# Side-chain changes in an antibody Fv against a bacterial putative pterin-4-alpha-carbinolamine dehydratase

A binder at this site must cover nonpolar side chains while accommodating nearby glutamates, lysines and arginines, which are costly to strip of water. This largely helical surface belongs to a bacterial putative pterin-4-alpha-carbinolamine dehydratase. All structures and outcomes here are computed, and none is measured.

Target: MEEKLQQREIEEALGELPGWNYEGGYIRKEYITKNWKETVFLFNAIASLAEALWHHPDVELGYKRVLVKLQTHEVGGITKRDTELAKEIERLAGLILKR

Starting Fv: VH: EVQLVESGAEVKKPGSSVKVSCKASGDTSSHYIISWVRQAPGQGLEWMGGIFPFMGITNYAQKFQGRVTITADESTSTAYMELSSLRSEDTAVYYCARKRLGRGLDISLAYAMDVWGQGTTVTVSS VL: QSALTQPASVSGSLGQSVTISCTGSSSDIGISKYVSWYQQHPGKAPNLMIYDTNRASGVSNRFSGSKSGNTASLTISGLQAEDEADYYCSSSPLLGDMVFGGGTKLTVL

A model of the two together, with the target as the first chain:
């Protein structure tokens, strides 16, 4: 079972995660895309990765945006699963959105 | 538990190619990443590349870019590593190893290779 | 491309403790990076011993891992003859390039 991260640990992780912030009990980032095709592709990549790691974000989709919110409900806070998934999502987004 | 079984030893001539297989058996219900690591005689471990079959992602070490191809067949739980344009310096033991994803106790385990194949000896000689 | 530095060899007497270091840049080893340790006996495949600071399943409690700053350490207490082997540290992102240290030969005197 992962332990809940302290504030300083969250801040250190966010230092490596451009555009991610800690708000409302979540670490979160909104990705802006060029079109609907890119939105759907990014969401599907995130969903596939989350399923493989068995750790699932809350996601809101708009026409050209994907809002990703991460927390670990079992401990009521942020754990390494949240910060590590955020890092991998950031890598995938960098590949998909490089236009 | 999961076992990784590699194909048998190979003797190859310079300029040819070799393709090593790595079959996963046992409990394969989790997703996994297969990495390929080689070790020349008397030398350390050298990462060659890896594959995440579920997402179709491959990565190659820069040293092997252009000579190595890693593939997987999920229906047979088998990964393959093919190294072309063989030279005598490619004489080594070739290991496959897995990173286990999915349900686990600690996320840091997913970053480690917890199961290794027995190794495949490839000898490149003229 | 990152490099992990290990001593080429370490030695210790039966029953003593030894520590093997693994030093990298802050981007290779830091609070949010995981280092793993592998043991390899001659002619055998490597074995996972430590992932981050946790022992792998079935690994003796004589083995422990720690991390401070940019250095990860593997400590082996109560040295036994069977501990004589090569030891490698590694670091990687989940979906990306993996790096091994150069390896450390442990000799038990």
């Amino acid at each position: 079972m992962e332990e809940k991260l302290q504030q300083r640990e969250i801040e250190e992780a966010l230092g490596e995660l451009p555009g991610w912030n800690y708000e409302g009990g979540y670490i979160r980032k909104e990705y802006i895309t060029k079109n609907w095709k890119e939105t759907v592709f990014l969401f599907n990549a995130i969903a596939s990765l989350a399923e493989a790691l068995w750790h699932h974000p809350d996601v809101e989709l708009g026409y050209k945006r994907v809002l990703v919110k991460l927390q670990t409900h079992e401990v009521g806070g942020i754990t390494k699963r949240d910060t590590e998934l955020a890092k991998e999502i950031e890598r995938l987004a960098g590949l998909i959105l490089k236009r | 538990e999961v076992q990784l079984v590699e194909s048998g030893a190979e003797v190859k001539k310079p300029g040819s190619s070799v393709k090593v297989s790595c079959k996963a058996s046992g409990d394969t219900s989790s997703h996994y990443i297969i990495s390929w690591v080689r070790q020349a005689p008397g030398q350390g471990l050298e990462w060659m590349g890896g594959i995440f079959p579920f997402m179709g992602i491959t990565n190659y070490a820069q040293k092997f870019q252009g000579r190595v191809t890693i593939t997987a067949d999920e229906s047979t739980s088998t990964a393959y590593m093919e190294l072309s344009s063989l030279r005598s310096e490619d004489t080594a033991v070739y290991y496959c190893a897995r990173k286990r994803l999915g349900r686990g106790l600690d996320i840091s385990l997913a970053y480690a290779m917890d199961v290794w194949g027995q190794g495949t000896t490839v000898t490149v000689s003229s | 491309q990152s490099a992990l530095t290990q001593p080429a060899s370490v030695s210790g007497s039966l029953g003593q403790s030894v520590t093997i270091s693994c030093t990298g840049s802050s981007s290779d080893i830091g609070i949010s990076k995981y280092v793993s340790w592998y043991q390899q006996h001659p002619g055998k495949a490597p074995n996972l011993m430590i992932y981050d600071t946790n022992r792998a399943s079935g690994v003796s409690n004589r083995f422990s891992g720690s991390k401070s700053g940019n250095t990860a350490s593997l400590t082996i207490s109560g040295l036994q003859a069977e501990d004589e082997a090569d030891y490698y540290c590694s670091s990687s992102p989940l979906l990306g390039d993996m790096v091994f240290g150069g390896g450390t030969k442990l000799t038990v005197l």

Numbering is sequential along each chain. Binder residues carry HC (heavy chain) or LC (light chain), and unprefixed residues are the target's. Each mutant is made from and compared with the reference, the best design so far.

## HC p.Ile107Leu; LC p.Ser32Gly

HC Ile107, in CDR-H3, touches Glu2, Arg81 and Glu84, with a backbone hydrogen bond to Glu2. LC Ser32, in CDR-L1, hydrogen-bonds to Glu16 and Lys87. The mutant ranks worse than the starting design. Its pose is uncertain, but losing the serine hydroxyl is a plausible cost.

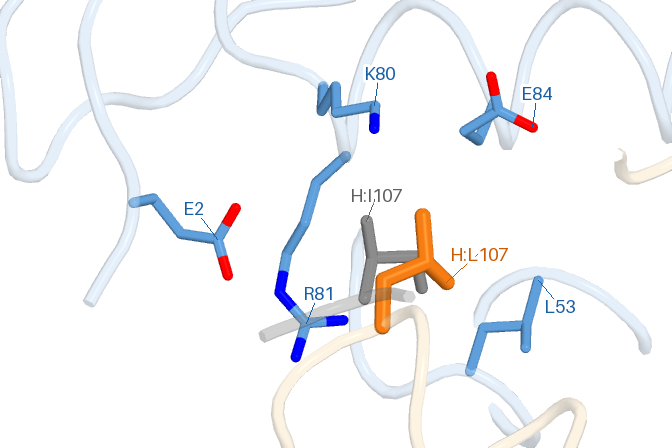
HC p.Ile107Leu near Glu2, Arg81 and Glu84, with the old side chain gray, the new one orange and target residues blue. Each close-up shows one of several predicted models, with close polar atoms joined by dashes; the description keeps to bonds found in a majority of the models.

## HC p.Met55Val, p.Gly102Asp, p.Tyr111Phe; LC p.Lys33Thr

HC Met55, in CDR-H2, covers Ala45, Ser48, Leu49 and Leu92. HC Gly102 hydrogen-bonds to Ala52, backbone to backbone, HC Tyr111 bonds to Glu84, and LC Lys33 lies near the like-charged Lys87. This combination scores below the reference. No reliable pose emerges, although valine shortens the nonpolar reach and phenylalanine lacks the bonding hydroxyl.

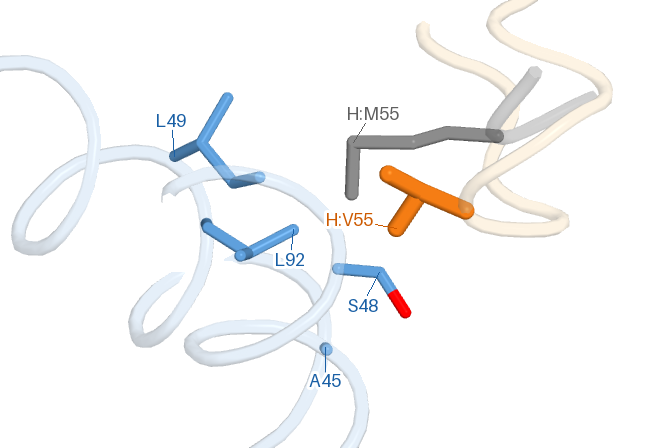
HC p.Met55Val beside Ala45, Ser48, Leu49 and Leu92.

## HC p.Gly102Ile, p.Arg103Phe, p.Gly104Asp, p.Ile107Glu

Within CDR-H3, HC Gly102 bonds to Ala52, HC Arg103 rests on Trp54, HC Gly104 grazes Arg81, and HC Ile107 meets Glu2, Arg81 and Glu84. The mutant ranks far worse and cannot be placed reliably. Replacing two glycines may strain the loop, and the target's glutamates may repel the added acids.

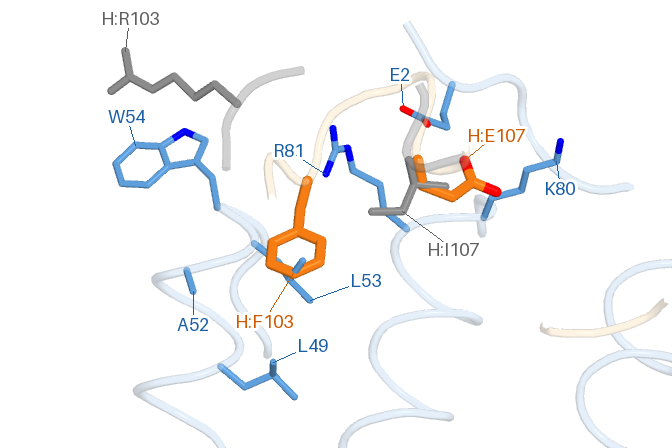
HC p.Ile107Glu and p.Arg103Phe overlaid on the reference pose, with Glu2, Trp54 and Arg81.

## HC p.Gly102Arg, p.Asp106Asn; LC p.Tyr34Asp, p.Leu95Ile

HC Gly102 bonds to Ala52, and HC Asp106 sits near the similarly charged Glu2. LC Tyr34 lies against Lys80 and Glu84, while LC Leu95 skims Leu49 and Glu88. The changes are predicted to weaken binding greatly. The geometry is unresolved, but losing glycine flexibility and aromatic packing may outweigh any relief of repulsion.

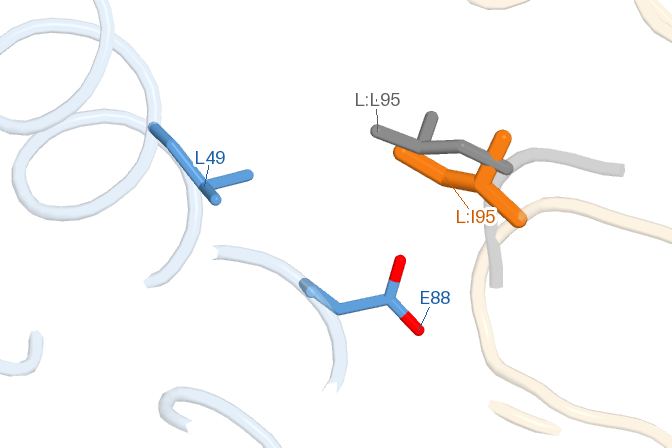
LC p.Leu95Ile with Leu49 and Glu88.

## HC p.His31Tyr, p.Met55Ile, p.Ile107Leu; LC p.Met98Ala

HC His31, in CDR-H1, touches Ala52, HC Met55 covers the patch around Ala45, and HC Ile107 meets Glu2, Arg81 and Glu84. LC Met98 has no stable partner. The mutant outperforms the starting design in silico and becomes the reference.

HC Tyr31 adds contact with Glu51, HC Ile55 gives up Leu49, and HC Leu107 leaves Glu2. Elsewhere, HC Phe52 gains Leu49, HC Ile57 gains Leu92, and HC Asn59 gains Leu95. HC Asp106 is no longer near Glu2, while LC Asp52 loses its salt bridge to Lys80. Broader CDR-H2 packing may explain the gain, though no single change can be credited.

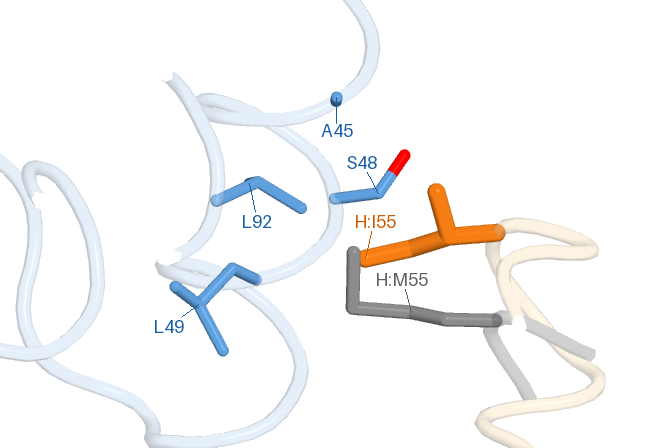
HC p.Met55Ile beside Ala45, Ser48, Leu49 and Leu92.

## HC p.Ile55Met, p.Lys99Arg, p.Arg103Pro; LC p.Ala98Met

HC Ile55 contacts Ala45, Ser48 and Leu92, and HC Arg103 contacts Trp54. HC Lys99 and LC Ala98 lack steady partners. The mutant scores below the reference. HC Met55 recovers Leu49 and HC Pro103 keeps Trp54, but the newly gained contacts of HC Phe52, HC Ile57 and HC Asn59 disappear, which may account for the decline.

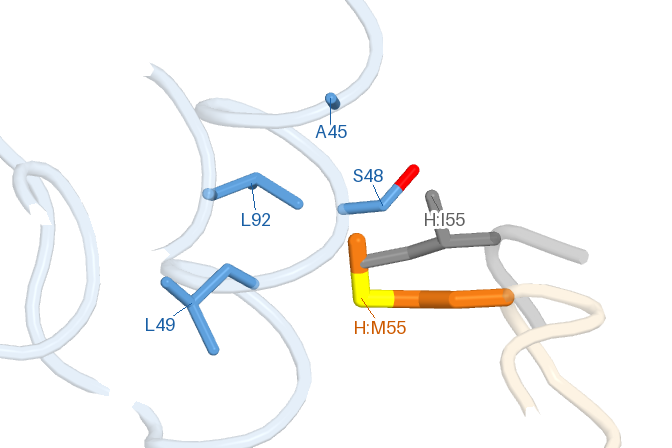
HC p.Ile55Met beside Ala45, Ser48, Leu49 and Leu92.

## HC p.Tyr31His, p.Arg103Phe

HC Tyr31 lies across Glu51 and Ala52, and HC Arg103 against Trp54. This pair ranks far worse. No dependable pose is available to explain why, but placing a ring near Trp54 evidently does not guarantee useful stacking.

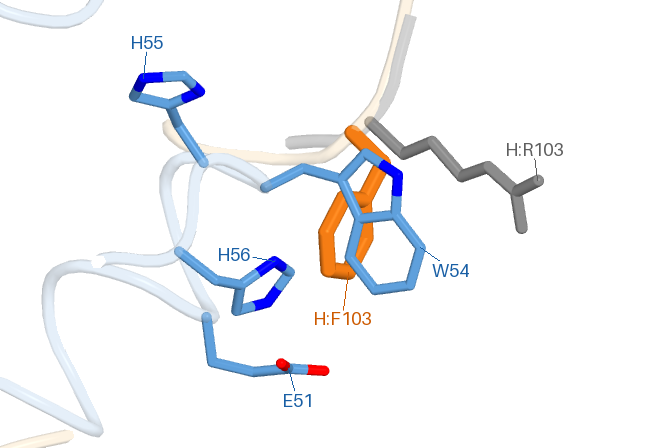
HC p.Arg103Phe overlaid on the reference pose, with Glu51, Trp54, His55 and His56.

## HC p.Leu107Phe; LC p.Tyr34Ala

HC Leu107 touches Arg81 and Glu84, and LC Tyr34 touches Lys80 and Glu84. The mutant ranks about level with the reference, which is retained. HC Phe107 reaches Leu53, Glu84 and Leu85, whereas LC Ala34 makes no lasting contact. New nonpolar packing may offset the lost tyrosine.

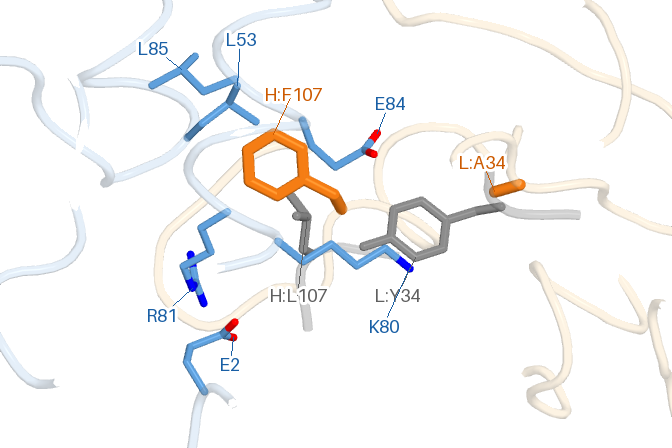
HC p.Leu107Phe and LC p.Tyr34Ala with Leu53, Lys80, Glu84 and Leu85.

## HC p.Tyr31Ala, p.Phe54Leu, p.Ala110Val; LC p.Ser32Tyr

HC Tyr31 covers Glu51 and Ala52, HC Phe54 meets Ser48, HC Ala110 grazes Leu53, and LC Ser32 bonds to Lys87. The mutant underperforms in silico. All three new HC side chains only brush the target, and LC Tyr32 finds no steady partner. The lost HC rings and hydrogen bond are likely costs.

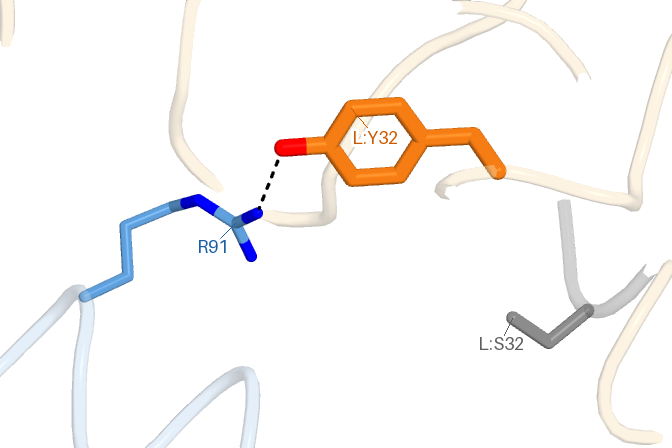
LC p.Ser32Tyr near Arg91, with the reference binder overlaid on the new pose.

## HC p.Leu101Val; LC p.Ser32Gln

HC Leu101 rests on Ala52, and LC Ser32 bonds to Lys87. The changes are predicted to weaken binding. HC Val101 touches Ala52 and Leu53, and LC Gln32 lies against Glu16 and Lys87, with a backbone bond to the latter. HC Phe52 loses Leu49, but the contacts do not clearly explain the result.

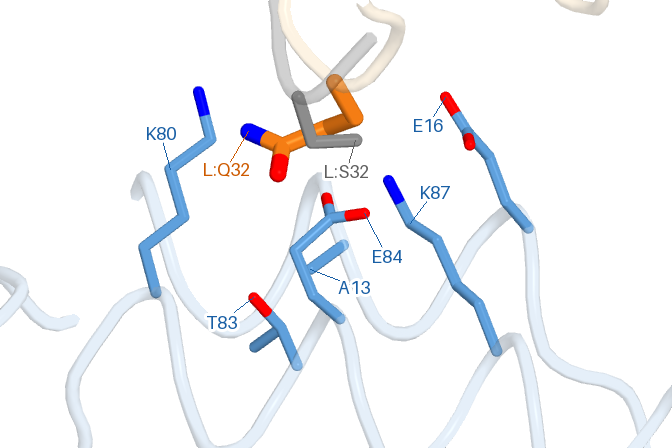
LC p.Ser32Gln with Glu16, Glu84 and Lys87.

## HC p.Ile55Arg, p.Leu105Lys; LC p.Ser32Thr, p.Leu95Tyr

HC Ile55 occupies the Ala45 patch, and HC Leu105 makes a backbone hydrogen bond to Arg81. LC Ser32 bonds to Lys87, and LC Leu95 skims Glu88. The mutant scores far below the reference, with no trustworthy pose. Arginine probably suits the largely nonpolar patch poorly, and Arg81 may repel the new lysine.

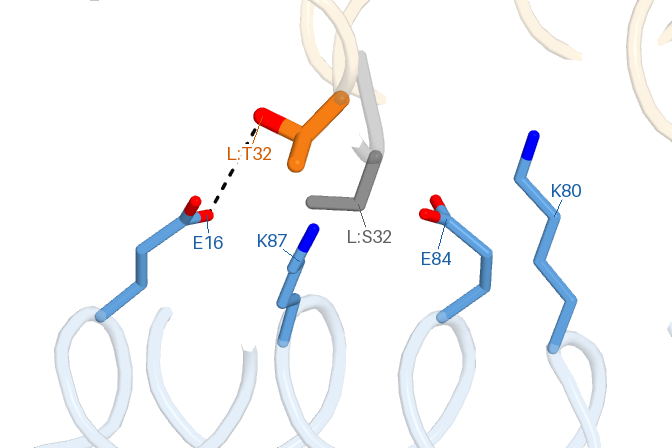
LC p.Ser32Thr with Glu16, Lys80, Glu84 and Lys87.

## HC p.Thr58Ile, p.Gly102Glu

HC Thr58 brushes the target's Leu95, and HC Gly102 pairs with the Ala52 backbone. The mutant ranks far worse. HC Ile58 has no stable contact, and HC Glu102 only grazes Ala52, without the hydrogen bond. A side chain here may prevent the close backbone approach that glycine allows.

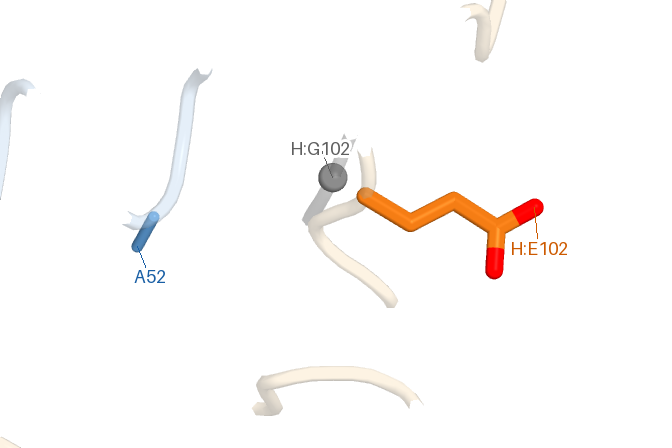
HC p.Gly102Glu beside Ala52.

## HC p.Tyr31Leu; LC p.Ile31His

HC Tyr31 spans Glu51 and Ala52, while LC Ile31 touches Glu12 in the starting complex. The mutant underperforms the reference in silico. HC Leu31 keeps only Ala52, and CDR-H2 loses contacts with Ser48 and Leu49. A backbone bond between LC His31 and Lys80 apparently fails to compensate.

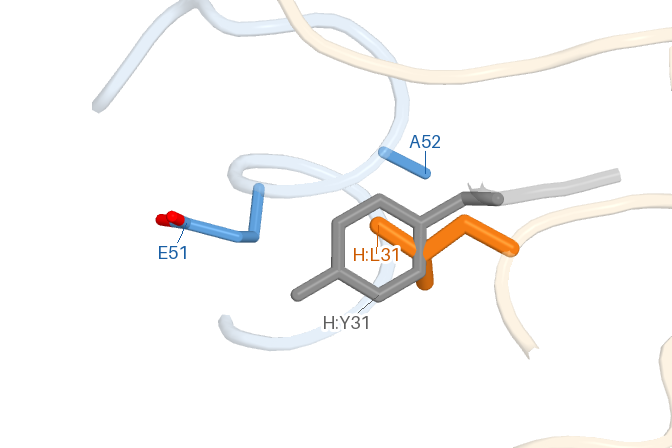
HC p.Tyr31Leu with Glu51 and Ala52.

## HC p.Tyr31Asn, p.Leu107Tyr; LC p.Tyr34Glu, p.Pro93Tyr

HC Tyr31 contacts Glu51 and Ala52, and HC Leu107 contacts Arg81 and Glu84. LC Tyr34 meets Lys80 and Glu84, and LC Pro93 meets Arg91. These changes are predicted to weaken binding sharply. The pose is uncertain, so lost ring packing and a new acid near Glu84 are only possible causes.

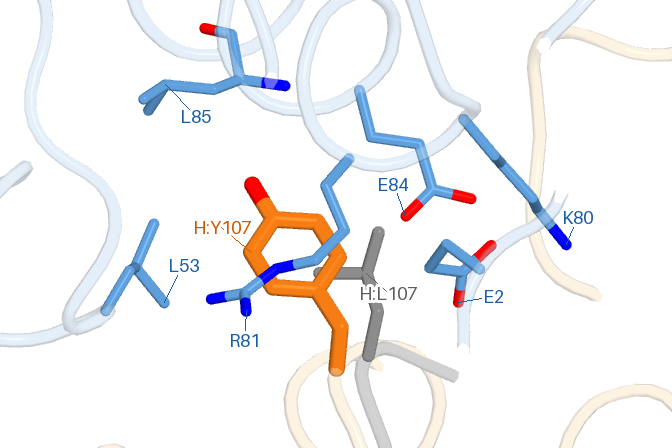
HC p.Leu107Tyr with Leu53, Arg81, Glu84 and Leu85.

## HC p.Phe52Met, p.Asp106Pro

HC Phe52 lies against Leu49 and Ala52, whereas HC Asp106 just reaches Arg81. The mutant scores far above the reference and replaces it.

HC Met52 only grazes Leu49, and HC Pro106 only grazes Arg81. HC Phe54 gains Ala52, and LC Tyr34 loosens from Glu84. These small shifts do not explain so large a gain. Proline may preorganize CDR-H3, and flexible methionine may let CDR-H2 settle, but neither change is tested alone.

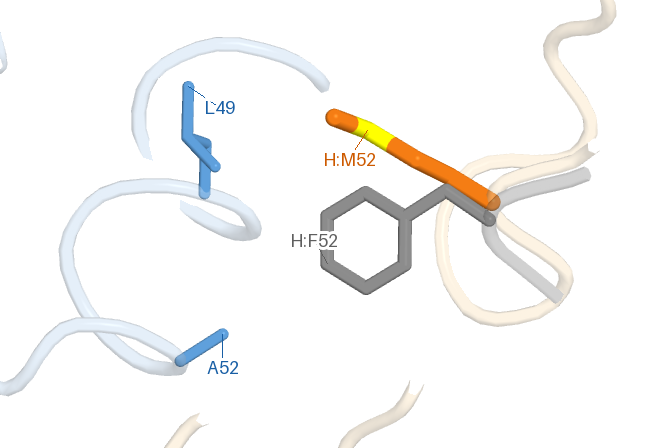
HC p.Phe52Met with Leu49 and Ala52.

## HC p.Ile57Trp, p.Leu107Phe

HC Ile57 covers Phe41, Leu92 and Leu95, and HC Leu107 now touches Lys80, Arg81 and Glu84. This pair ranks far worse. HC Trp57 trades Phe41 for Arg91, and HC Phe107 meets Leu53, His55 and Arg81. Although the LC gains polar bonds, CDR-H2 loses contacts with Ala45, Ser48 and Leu95, suggesting that the added bulk displaces it.

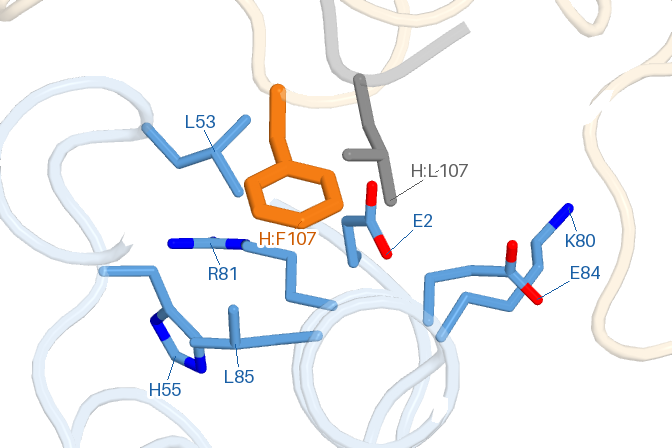
HC p.Leu107Phe with Leu53, His55, Arg81 and Glu84.

## HC p.Ile55Met; LC p.Ser32Arg

HC Ile55 now contacts Ala45, Ser48, Leu49 and Leu92, and LC Ser32 bonds to both Glu16 and Lys87. The mutant scores below the reference. HC Met55 keeps the same partners, while LC Arg32 exchanges the serine's bonds for a salt bridge with Glu12. That bridge may be worth less than a compact hydroxyl that both donates and accepts hydrogen bonds.

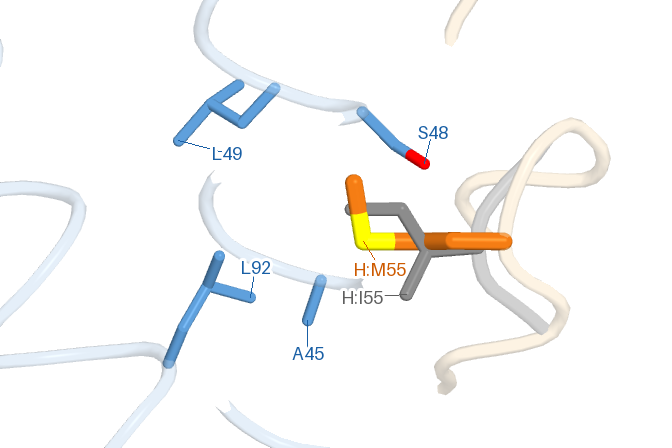
HC p.Ile55Met amid Ala45, Ser48, Leu49 and Leu92.

## HC p.Leu107Asp; LC p.Tyr34Pro

HC Leu107 lies along Lys80, Arg81 and Glu84, and LC Tyr34 lightly touches Lys80 and Glu84. The mutant underperforms in silico. HC Asp107 forms a salt bridge with Arg81 but sits near Glu2, so repulsion may offset attraction. LC Pro34 has no steady contact, and LC Ile31 loses its backbone bond to Lys80, perhaps because proline distorts CDR-L1.

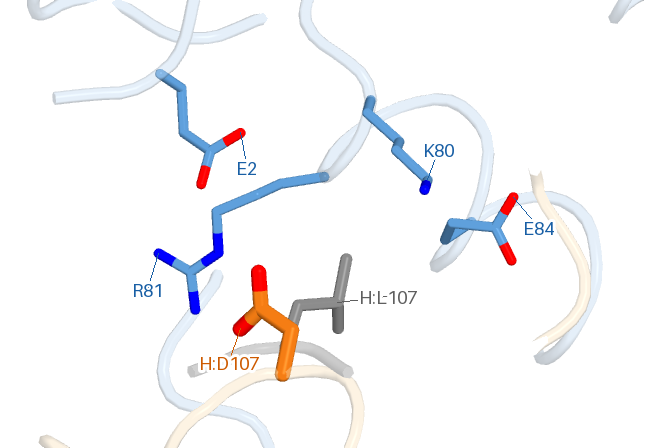
HC p.Leu107Asp with Glu2, Lys80, Arg81 and Glu84.

## HC p.His31Tyr, p.Phe52Met, p.Met55Ile, p.Asp106Pro, p.Ile107Leu; LC p.Met98Ala

The best design carries these six changes. It ranks far better than the starting Fv, and its interface is predicted with confidence.

Final Fv: VH: EVQLVESGAEVKKPGSSVKVSCKASGDTSSYYIISWVRQAPGQGLEWMGGIMPFIGITNYAQKFQGRVTITADESTSTAYMELSSLRSEDTAVYYCARKRLGRGLPLSLAYAMDVWGQGTTVTVSS VL: QSALTQPASVSGSLGQSVTISCTGSSSDIGISKYVSWYQQHPGKAPNLMIYDTNRASGVSNRFSGSKSGNTASLTISGLQAEDEADYYCSSSPLLGDAVFGGGTKLTVL

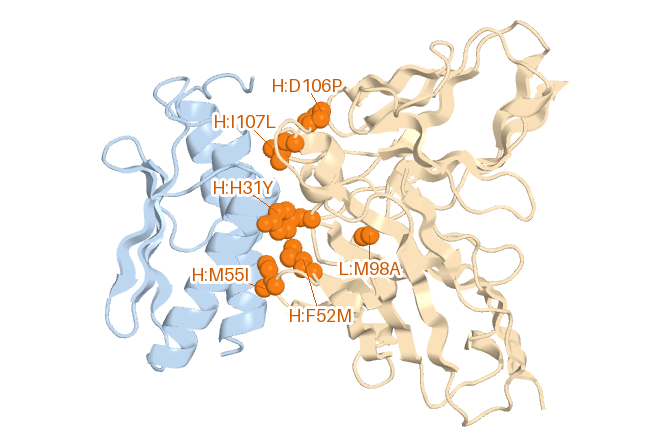
The final complex, with the target pale blue, the binder pale orange and side chains that differ from the start as orange spheres.

Every mutant combines changes, so preferences at single positions are inferences. The predictions favor medium-sized nonpolar side chains, HC Ile55 and HC Ile57, over Phe41, Ala45, Leu49, Leu92 and Leu95. Around Ala52 they favor the rings of HC Tyr31 and HC Phe54, with HC Gly102 supplying a backbone bond and HC Arg103 lying on Trp54. HC Met52 and HC Pro106 are favored as a pair despite little direct contact.

On the charged surface, the favored design lays HC Leu107 along Lys80, Arg81 and Glu84 and links Glu16 and Lys87 through the small LC Ser32. HC Tyr111 and LC Leu94 both pack against and hydrogen-bond to Glu88.

The predictions disfavor any side chain at HC 102, charge at HC 55 or HC 107, tryptophan at HC 57, and replacement of HC Tyr31, HC Arg103 or LC Ser32. They also favor keeping existing packing and hydrogen bonds over trading them for new salt bridges.